Biochemist: How does a binder grip a site that mixes exposed loop backbone, which needs hydrogen-bond partners, with greasy and charged side chains? The target is NrdH-redoxin from Planococcaceae: MKLDITIYSTSNCGYCELMKSFLQDQNLPYKEVHIGNDPDVAQFLMQKTGRLGAPQTSINGEWVLGYDPNTASRIINRFKRFS

The starting minibinder has 94 residues: MKEKIKKMRKAAREVVRLVRKAIKKRPEYKGRIEPLKEHEDGSATYKVFMKGKEEPVTLEFSIDSEQLVKVNSIVIAKLIMPNLSKEEIKKLLQ

Structure prediction before any mutation:
């Protein structure tokens, strides 16, 4: 697969579950990184995106901030066209 | 949907409260955090002021879990007080 998808999430996060459901419905494998109690992960995300919170999803290095299936679809479809 | 938005706004207010607590304990860093706007999806924009920067840093809060309140408070306080370790910052947030 040419898509490298990582979702940054946490427990008890409704929008995280919605975003994971969106990826699962697309039959897209993804890695999940839990922000949890790790300030280093949260700091990394802030530096990359300027956003604090979850979910944040990297698709081949392009970021989807929060629950945004429209942006995610656009990025995914662009990479599928190149494969 | 409306309950998710209320939860997100509550979490953002708690982050702000904790950060201001740390700012008050270390006023030499001249930290300030101010709301700029709230969005319909429950996210919010804040400006963070600190010593040595003429312009504030603009951050988007999208905190859909109470679990992220403390970790994001640490990150913001570390931005304001970069010379302190994360452990020192945790003590200021207590």
């Amino acid at each position: 697969m040419k898509l490298d998808i990582t979702i940054y999430s946490t427990s008890n996060c409704g929008y995280c579950e919605l975003m994971k459901s969106f990826l699962q419905d697309q039959n897209l494998p993804y890695k999940e990184v839990h922000i949890g109690n790790d300030p280093d992960v949260a700091q990394f995300l802030m530096q990359k995106t300027g956003r604090l919170g979850a979910p944040q999803t990297s698709i081949n290095g392009e970021w989807v901030l929060g629950y945004d299936p429209n942006t995610a679809s656009r990025i995914i479809n662009r990479f599928k066209r190149f494969s | 949907m409306k309950e998710k938005i209320k939860k997100m706004r509550k979490a953002a207010r708690e982050v702000v409260r904790l950060v201001r607590k740390a700012i008050k304990k270390r006023p030499e860093y001249k930290g300030r955090i101010e709301p700029l706007k709230e969005h319909e999806d429950g996210s919010a924009t804040y400006k963070v002021f600190m010593k040595g920067k003429e312009e504030p840093v603009t951050l988007e809060f999208s905190i859909d879990s109470e679990q992220l309140v403390k970790v994001n408070s640490i990150v913001i306080a570390k931005l304001i007080m970069p010379n302190l370790s994360k452990e020192e910052i945790k003590k200021l947030l207590q």

Structural biologist: Initially, the binder's third strand pairs with the backbone of target Gly50 and Leu52, while its second helix lies across target Pro39, Ala42, Met46 and Leu52. All structures and binding outcomes here are computed predictions, not measurements.

Biochemist: True or false: the binder substitutions p.Glu60Asp/p.Ile63Gly/p.Ser65Asn would boost affinity.

Structural biologist: False; predicted affinity goes down. Binder Glu60 pairs with the target loop, Ile63 grazes it, and Ser65 hydrogen-bonds to target Ser11's backbone. The mutant has no reliable pose to explain the loss. The starting design remains the incumbent, the best so far, on which each mutant is built.

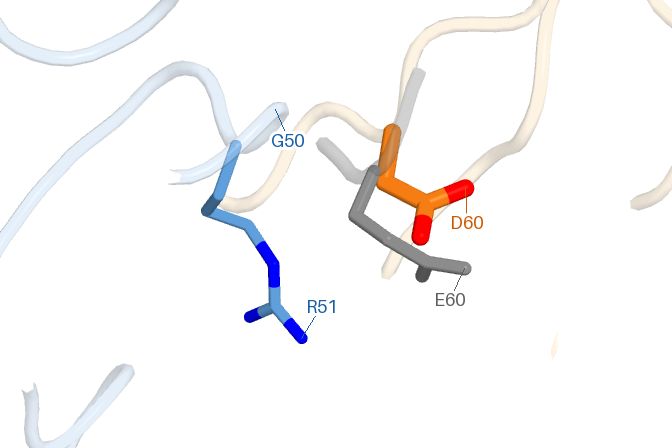
Binder p.Glu60Asp beside target Gly50 and Arg51, with the old side chain gray, the new orange and the target blue. The close-ups each come from a single predicted structure, whose polar contacts are dashed; the text counts only contacts that most of the models share.

Biochemist: Does p.Ile63Arg/p.Asn72His improve recognition of the target?

Structural biologist: No, predicted recognition worsens. Both original residues lie by target Leu52. Larger replacements might crowd it, but their placement is uncertain.

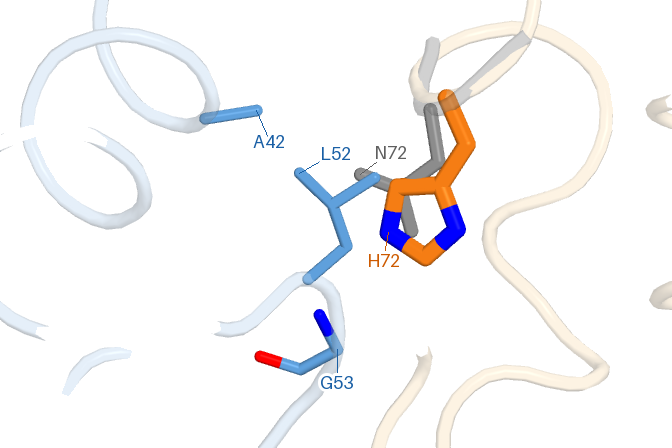
Binder p.Asn72His near target Ala42, Leu52 and Gly53.

Biochemist: Which better describes p.Thr45Ile/p.Val71Leu: stronger than the incumbent, or weaker?

Structural biologist: Weaker, by prediction. Binder Thr45, on the second strand, makes no lasting target contact, whereas Val71, on the second helix, rests against target Asp38 and Pro39. That makes position 71 the likelier culprit, though the new contacts are unclear.

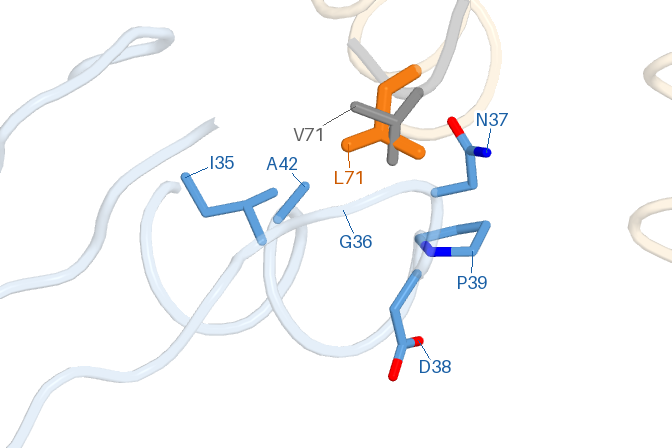
Binder p.Val71Leu near target Asn37, Asp38 and Pro39.

Biochemist: Would you call p.Leu59Val/p.Gln67Ala/p.Ile74Val a stronger or weaker binder?

Structural biologist: Predicted weaker. The original residues touch target Met46, Ser11 and Pro39, respectively. Shortening all three plausibly sacrifices packing, but no dependable structure confirms it.

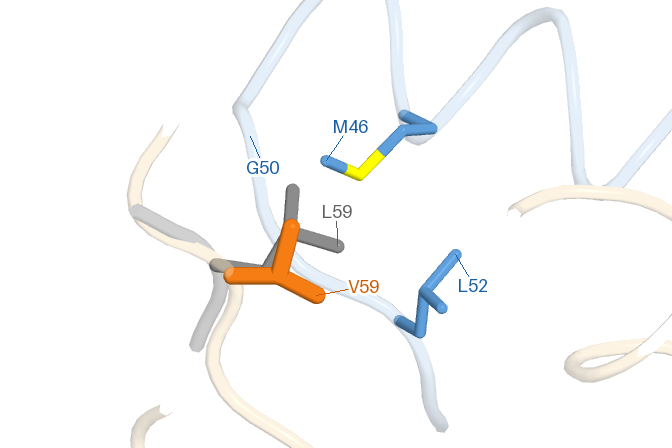
Binder p.Leu59Val near target Met46, Gly50 and Leu52.

Biochemist: Is p.Ser65Gln/p.Gln67Lys/p.Leu68Ile predicted to be the better binder?

Structural biologist: No, predicted far worse. Binder Ser65 and Gln67 meet target Ser11, and Leu68 nestles against target Thr10, Ile35 and Gly53. The whole patch changes at once, and the mutant cannot be placed with confidence.

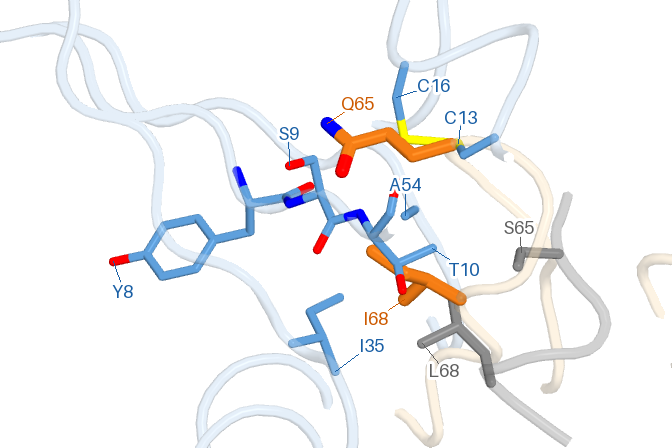
Binder p.Leu68Ile/p.Ser65Gln, overlaid on the incumbent's pose, near target Thr10, Cys13 and Ile35.

Biochemist: True or false: p.Glu60Lys/p.Val75Gly/p.Lys86Glu would boost affinity.

Structural biologist: False; computed affinity falls. Binder Val75 covers target Pro39, Ala42, Gln43 and Met46, which glycine cannot do. The charge reversals could also repel target Arg51 and Asp40, although the mutant's geometry is unresolved.

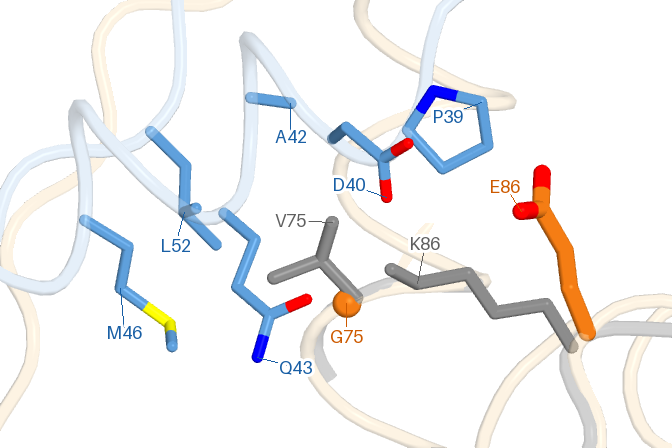
Binder p.Val75Gly/p.Lys86Glu, overlaid on the incumbent's pose, near target Pro39, Asp40 and Met46.

Biochemist: Does p.Lys7His/p.Ser62Asn/p.Ile63Tyr improve recognition?

Structural biologist: No, modelled recognition worsens. Binder Lys7, on the first helix, hydrogen-bonds to target Asn12's backbone, and loop residue Ser62 pairs with target Leu52 and Ala54. Without a trustworthy pose, I cannot say what survives.

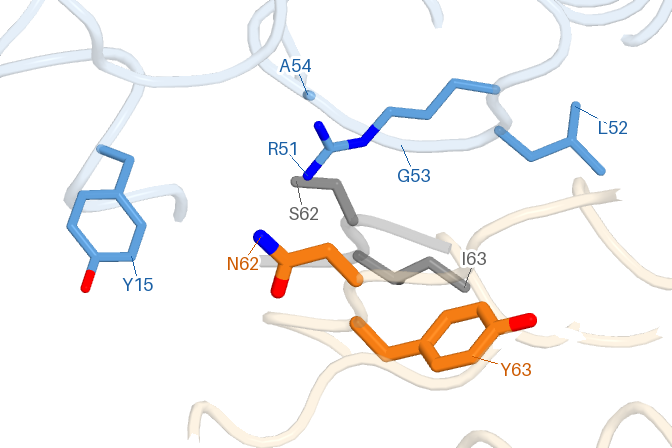
Binder p.Ser62Asn/p.Ile63Tyr near target Tyr15, Leu52 and Ala54.

Biochemist: Which describes p.Lys86Phe: a stronger binder or a weaker one?

Structural biologist: Predicted stronger, and it becomes the incumbent. This third-helix position gives up a salt bridge to target Asp40 and a hydrogen bond to target Gln43, but still contacts target Pro39. An aromatic face probably suits that proline ring. Binder Ile63 and Leu79 also gain packing against target Leu52 and Met46, respectively, while binder Ile74 leaves the proline.

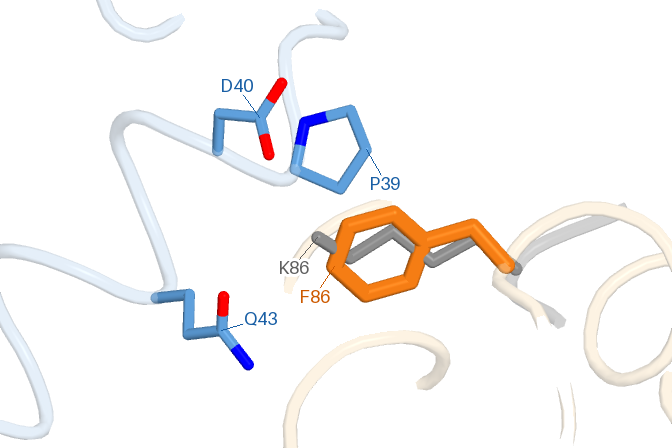
Binder p.Lys86Phe near target Pro39, Asp40 and Gln43.

Biochemist: With p.Ser65Tyr, would you call the result stronger or weaker?

Structural biologist: Weaker, as modelled. The loop serine, which initially bonds to target Ser11, becomes a tyrosine that only brushes target Leu52 and Gly53. Its bulk may disturb the loop, since binder Ser62 and Ile63 both lose contacts.

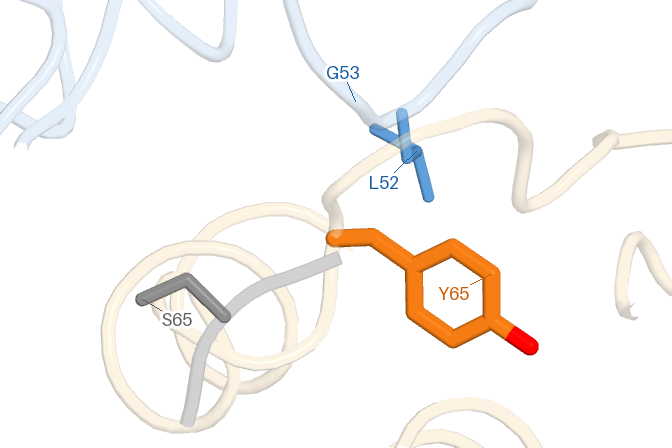
Binder p.Ser65Tyr near target Leu52 and Gly53, with the incumbent overlaid on the new pose.

Biochemist: Is p.Leu59Ile predicted to bind better?

Structural biologist: No, predicted far worse. Binder Leu59, on the third strand, sits against target Met46 and Gly50. No credible pose emerges for isoleucine, so contacts leave this large drop unexplained.

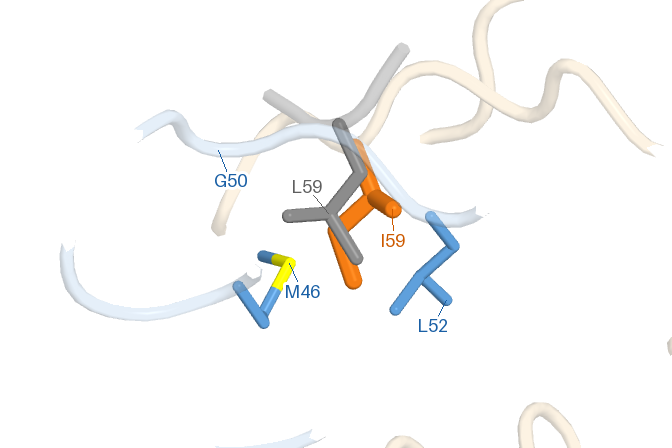
Binder p.Leu59Ile near target Met46, Gly50 and Leu52.

Biochemist: True or false: p.Gln67Phe would raise affinity.

Structural biologist: False; predicted affinity drops sharply. Binder Gln67, on the second helix, hydrogen-bonds to target Thr10 and touches target Ser11. A phenyl ring cannot replace a polar amide there, which may matter, though its position is uncertain.

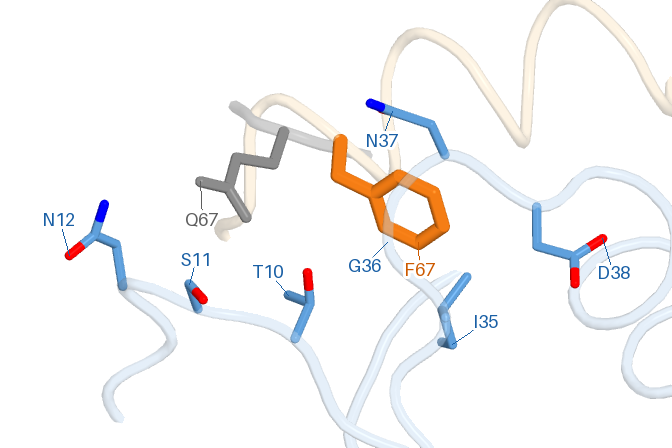
Binder p.Gln67Phe, overlaid on the incumbent's pose, near target Thr10, Ser11 and Asn37.

Biochemist: Does p.Glu60Ser/p.Phe61Met/p.Asn72Phe improve recognition?

Structural biologist: Yes, predicted recognition improves greatly, making this the incumbent. On the second helix, Asn72 touches only target Leu52, whereas Phe72 also reaches target Ala42 and Gly53, plausibly burying more nonpolar surface. On the strand, Ser60 keeps the backbone pairing without leaning on target Arg51, and Met61 largely withdraws from target Leu52. No single substitution can claim the gain.

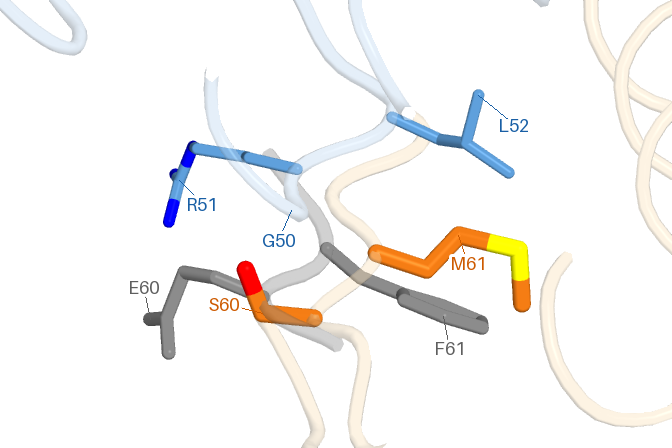
Binder p.Glu60Ser/p.Phe61Met near target Gly50, Arg51 and Leu52.

Biochemist: Which describes p.Leu59Ile/p.Ser62Asn: stronger than the incumbent, or weaker?

Structural biologist: Stronger in the prediction, so both are carried forward. Binder Leu59 now merely skims target Gly50, while Ile59 reaches target Met46. Binder Asn62 keeps the pairing with target Leu52 and adds a hydrogen bond to target Ala54's backbone. Both substitutions appear in earlier losing mutants, so their value seems to depend on their neighbours.

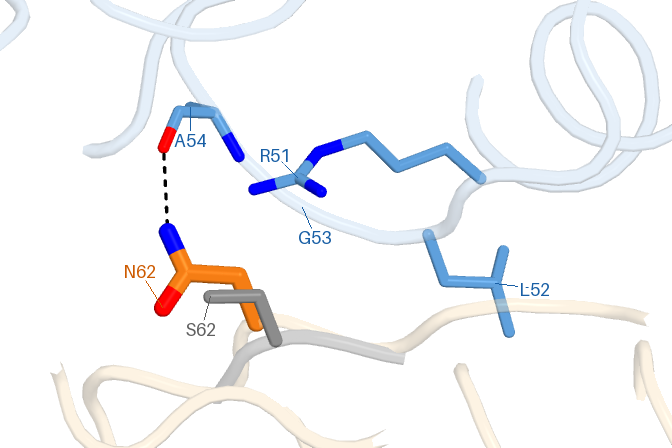
Binder p.Ser62Asn near target Arg51, Leu52 and Ala54.

Biochemist: Would p.Ser60Val make a stronger or weaker binder?

Structural biologist: Predicted weaker. The backbone pairing persists, and valine adds contact with target Arg51. A nonpolar group may be a poor neighbour for that charged residue.

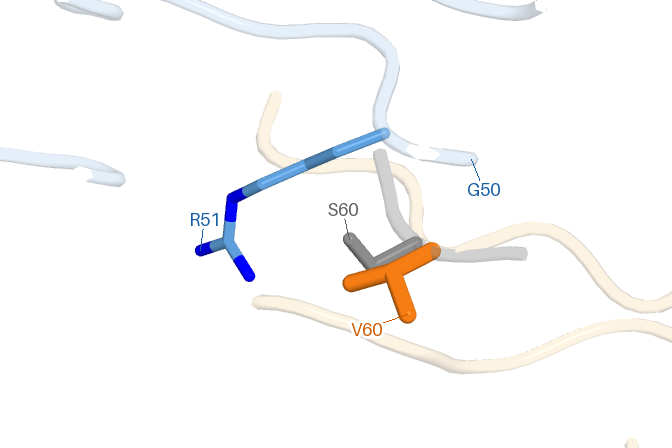
Binder p.Ser60Val near target Gly50 and Arg51.

Biochemist: Is p.Ser60Asp/p.Val71Leu/p.Leu84Met predicted to be better?

Structural biologist: No, predicted worse. Binder Asp60 touches target Arg51 without forming a salt bridge, and loop position 84 stays off the interface. Binder Leu71 spreads onto target Asp38 and Ala42, perhaps displacing its neighbours: Phe72 loses target Ala42 and Ile74 loses target Pro39.

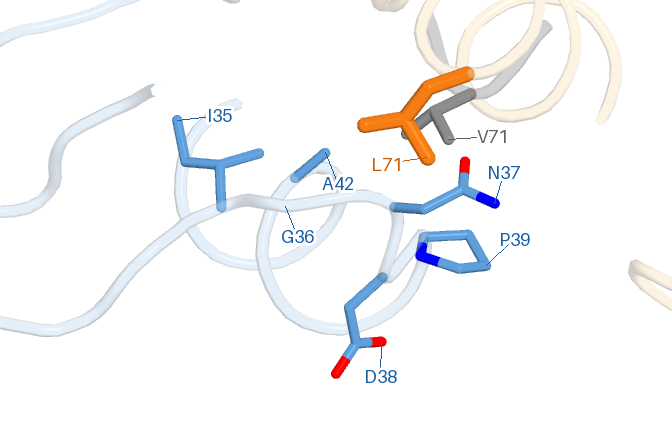
Binder p.Val71Leu near target Asp38, Pro39 and Ala42.

Biochemist: True or false: p.Ser60Leu would boost affinity.

Structural biologist: False; computed affinity falls steeply. Like valine, leucine keeps the pairing and leans on target Arg51, but binder Val75 also loses target Leu52. I infer that extra bulk here shifts the fit.

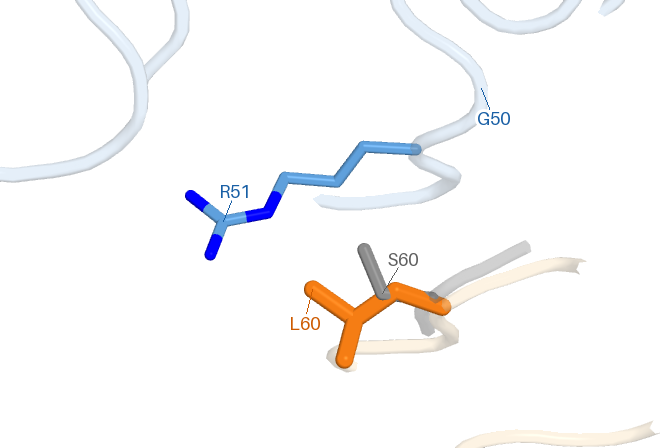
Binder p.Ser60Leu near target Gly50 and Arg51.

Biochemist: Does p.Gln67Thr/p.Ile74Val/p.Lys78Asn improve recognition?

Structural biologist: No, predicted recognition worsens. Along the second helix, position 67 still only grazes target Asn37, and the shorter Val74 nearly loses target Pro39. Binder Asn78 gains a hydrogen bond to target Gln43, apparently too little compensation.

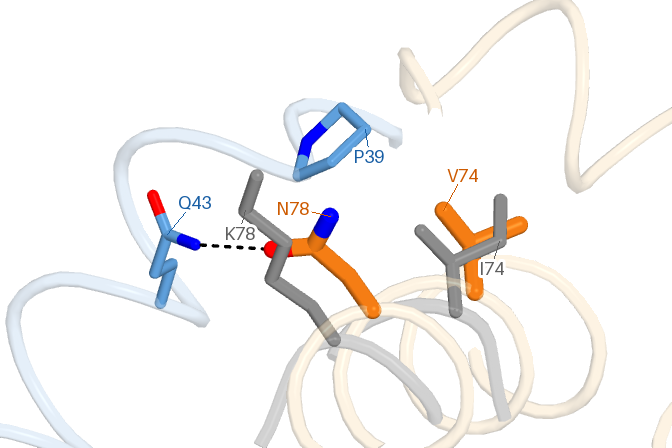
Binder p.Ile74Val/p.Lys78Asn near target Pro39 and Gln43.

Biochemist: Which describes p.Met61Phe/p.Asn62Asp: stronger or weaker?

Structural biologist: Much weaker, by prediction. Binder Phe61 regains packing against target Leu52, and Asp62 forms a salt bridge with target Arg51, yet the hydrogen bond to target Ala54 disappears, as does binder Asp64's to target Thr10. Aspartate lacks asparagine's side-chain donor, a possible cause, though neither substitution is isolated.

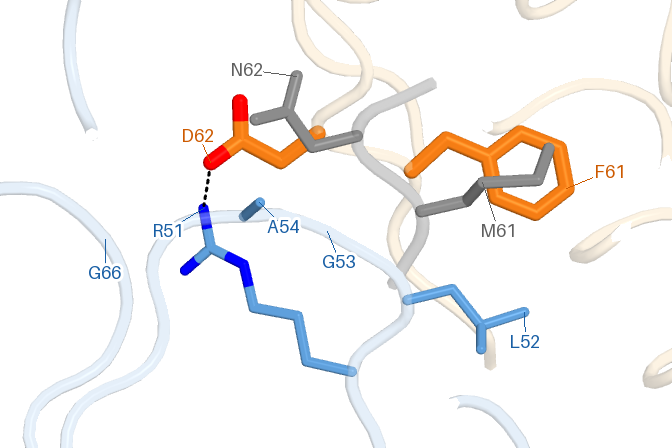
Binder p.Asn62Asp/p.Met61Phe near target Arg51, Leu52 and Ala54.

Biochemist: Which design ranks best overall?

Structural biologist: The one carrying p.Leu59Ile/p.Glu60Ser/p.Phe61Met/p.Ser62Asn/p.Asn72Phe/p.Lys86Phe, predicted to bind far better than the start, with a confidently modelled interface: MKEKIKKMRKAAREVVRLVRKAIKKRPEYKGRIEPLKEHEDGSATYKVFMKGKEEPVTISMNIDSEQLVKVFSIVIAKLIMPNLSFEEIKKLLQ

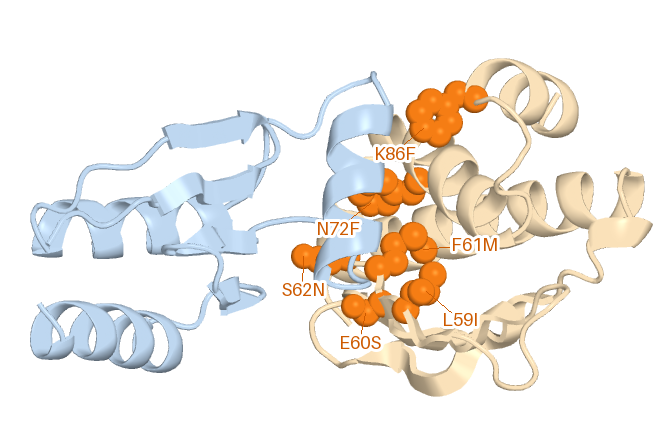
The final complex, with the target pale blue, the binder pale orange and side chains differing from the start as orange spheres.

Biochemist: So what does this target want from a binder?

Structural biologist: The predictions favor backbone pairing beside a nonpolar patch. Binder position 60 does best as a small serine, pairing with target Gly50 and Leu52, while a neutral Asn62 bonds to target Leu52 and Ala54, and Asp64 to target Thr10.

For packing, they favor aromatic Phe72 with aliphatic Val75 and Ile76 around target Leu52; Val71, Ile74 and aromatic Phe86 around target Pro39; and, in this setting only, Ile59 against target Met46.

They disfavor bulk at binder position 60, aromatics at 65 or 67, and combinations that enlarge 71, trim 74 or 75, or put a charge at 62. An added contact or salt bridge does not guarantee better predicted binding.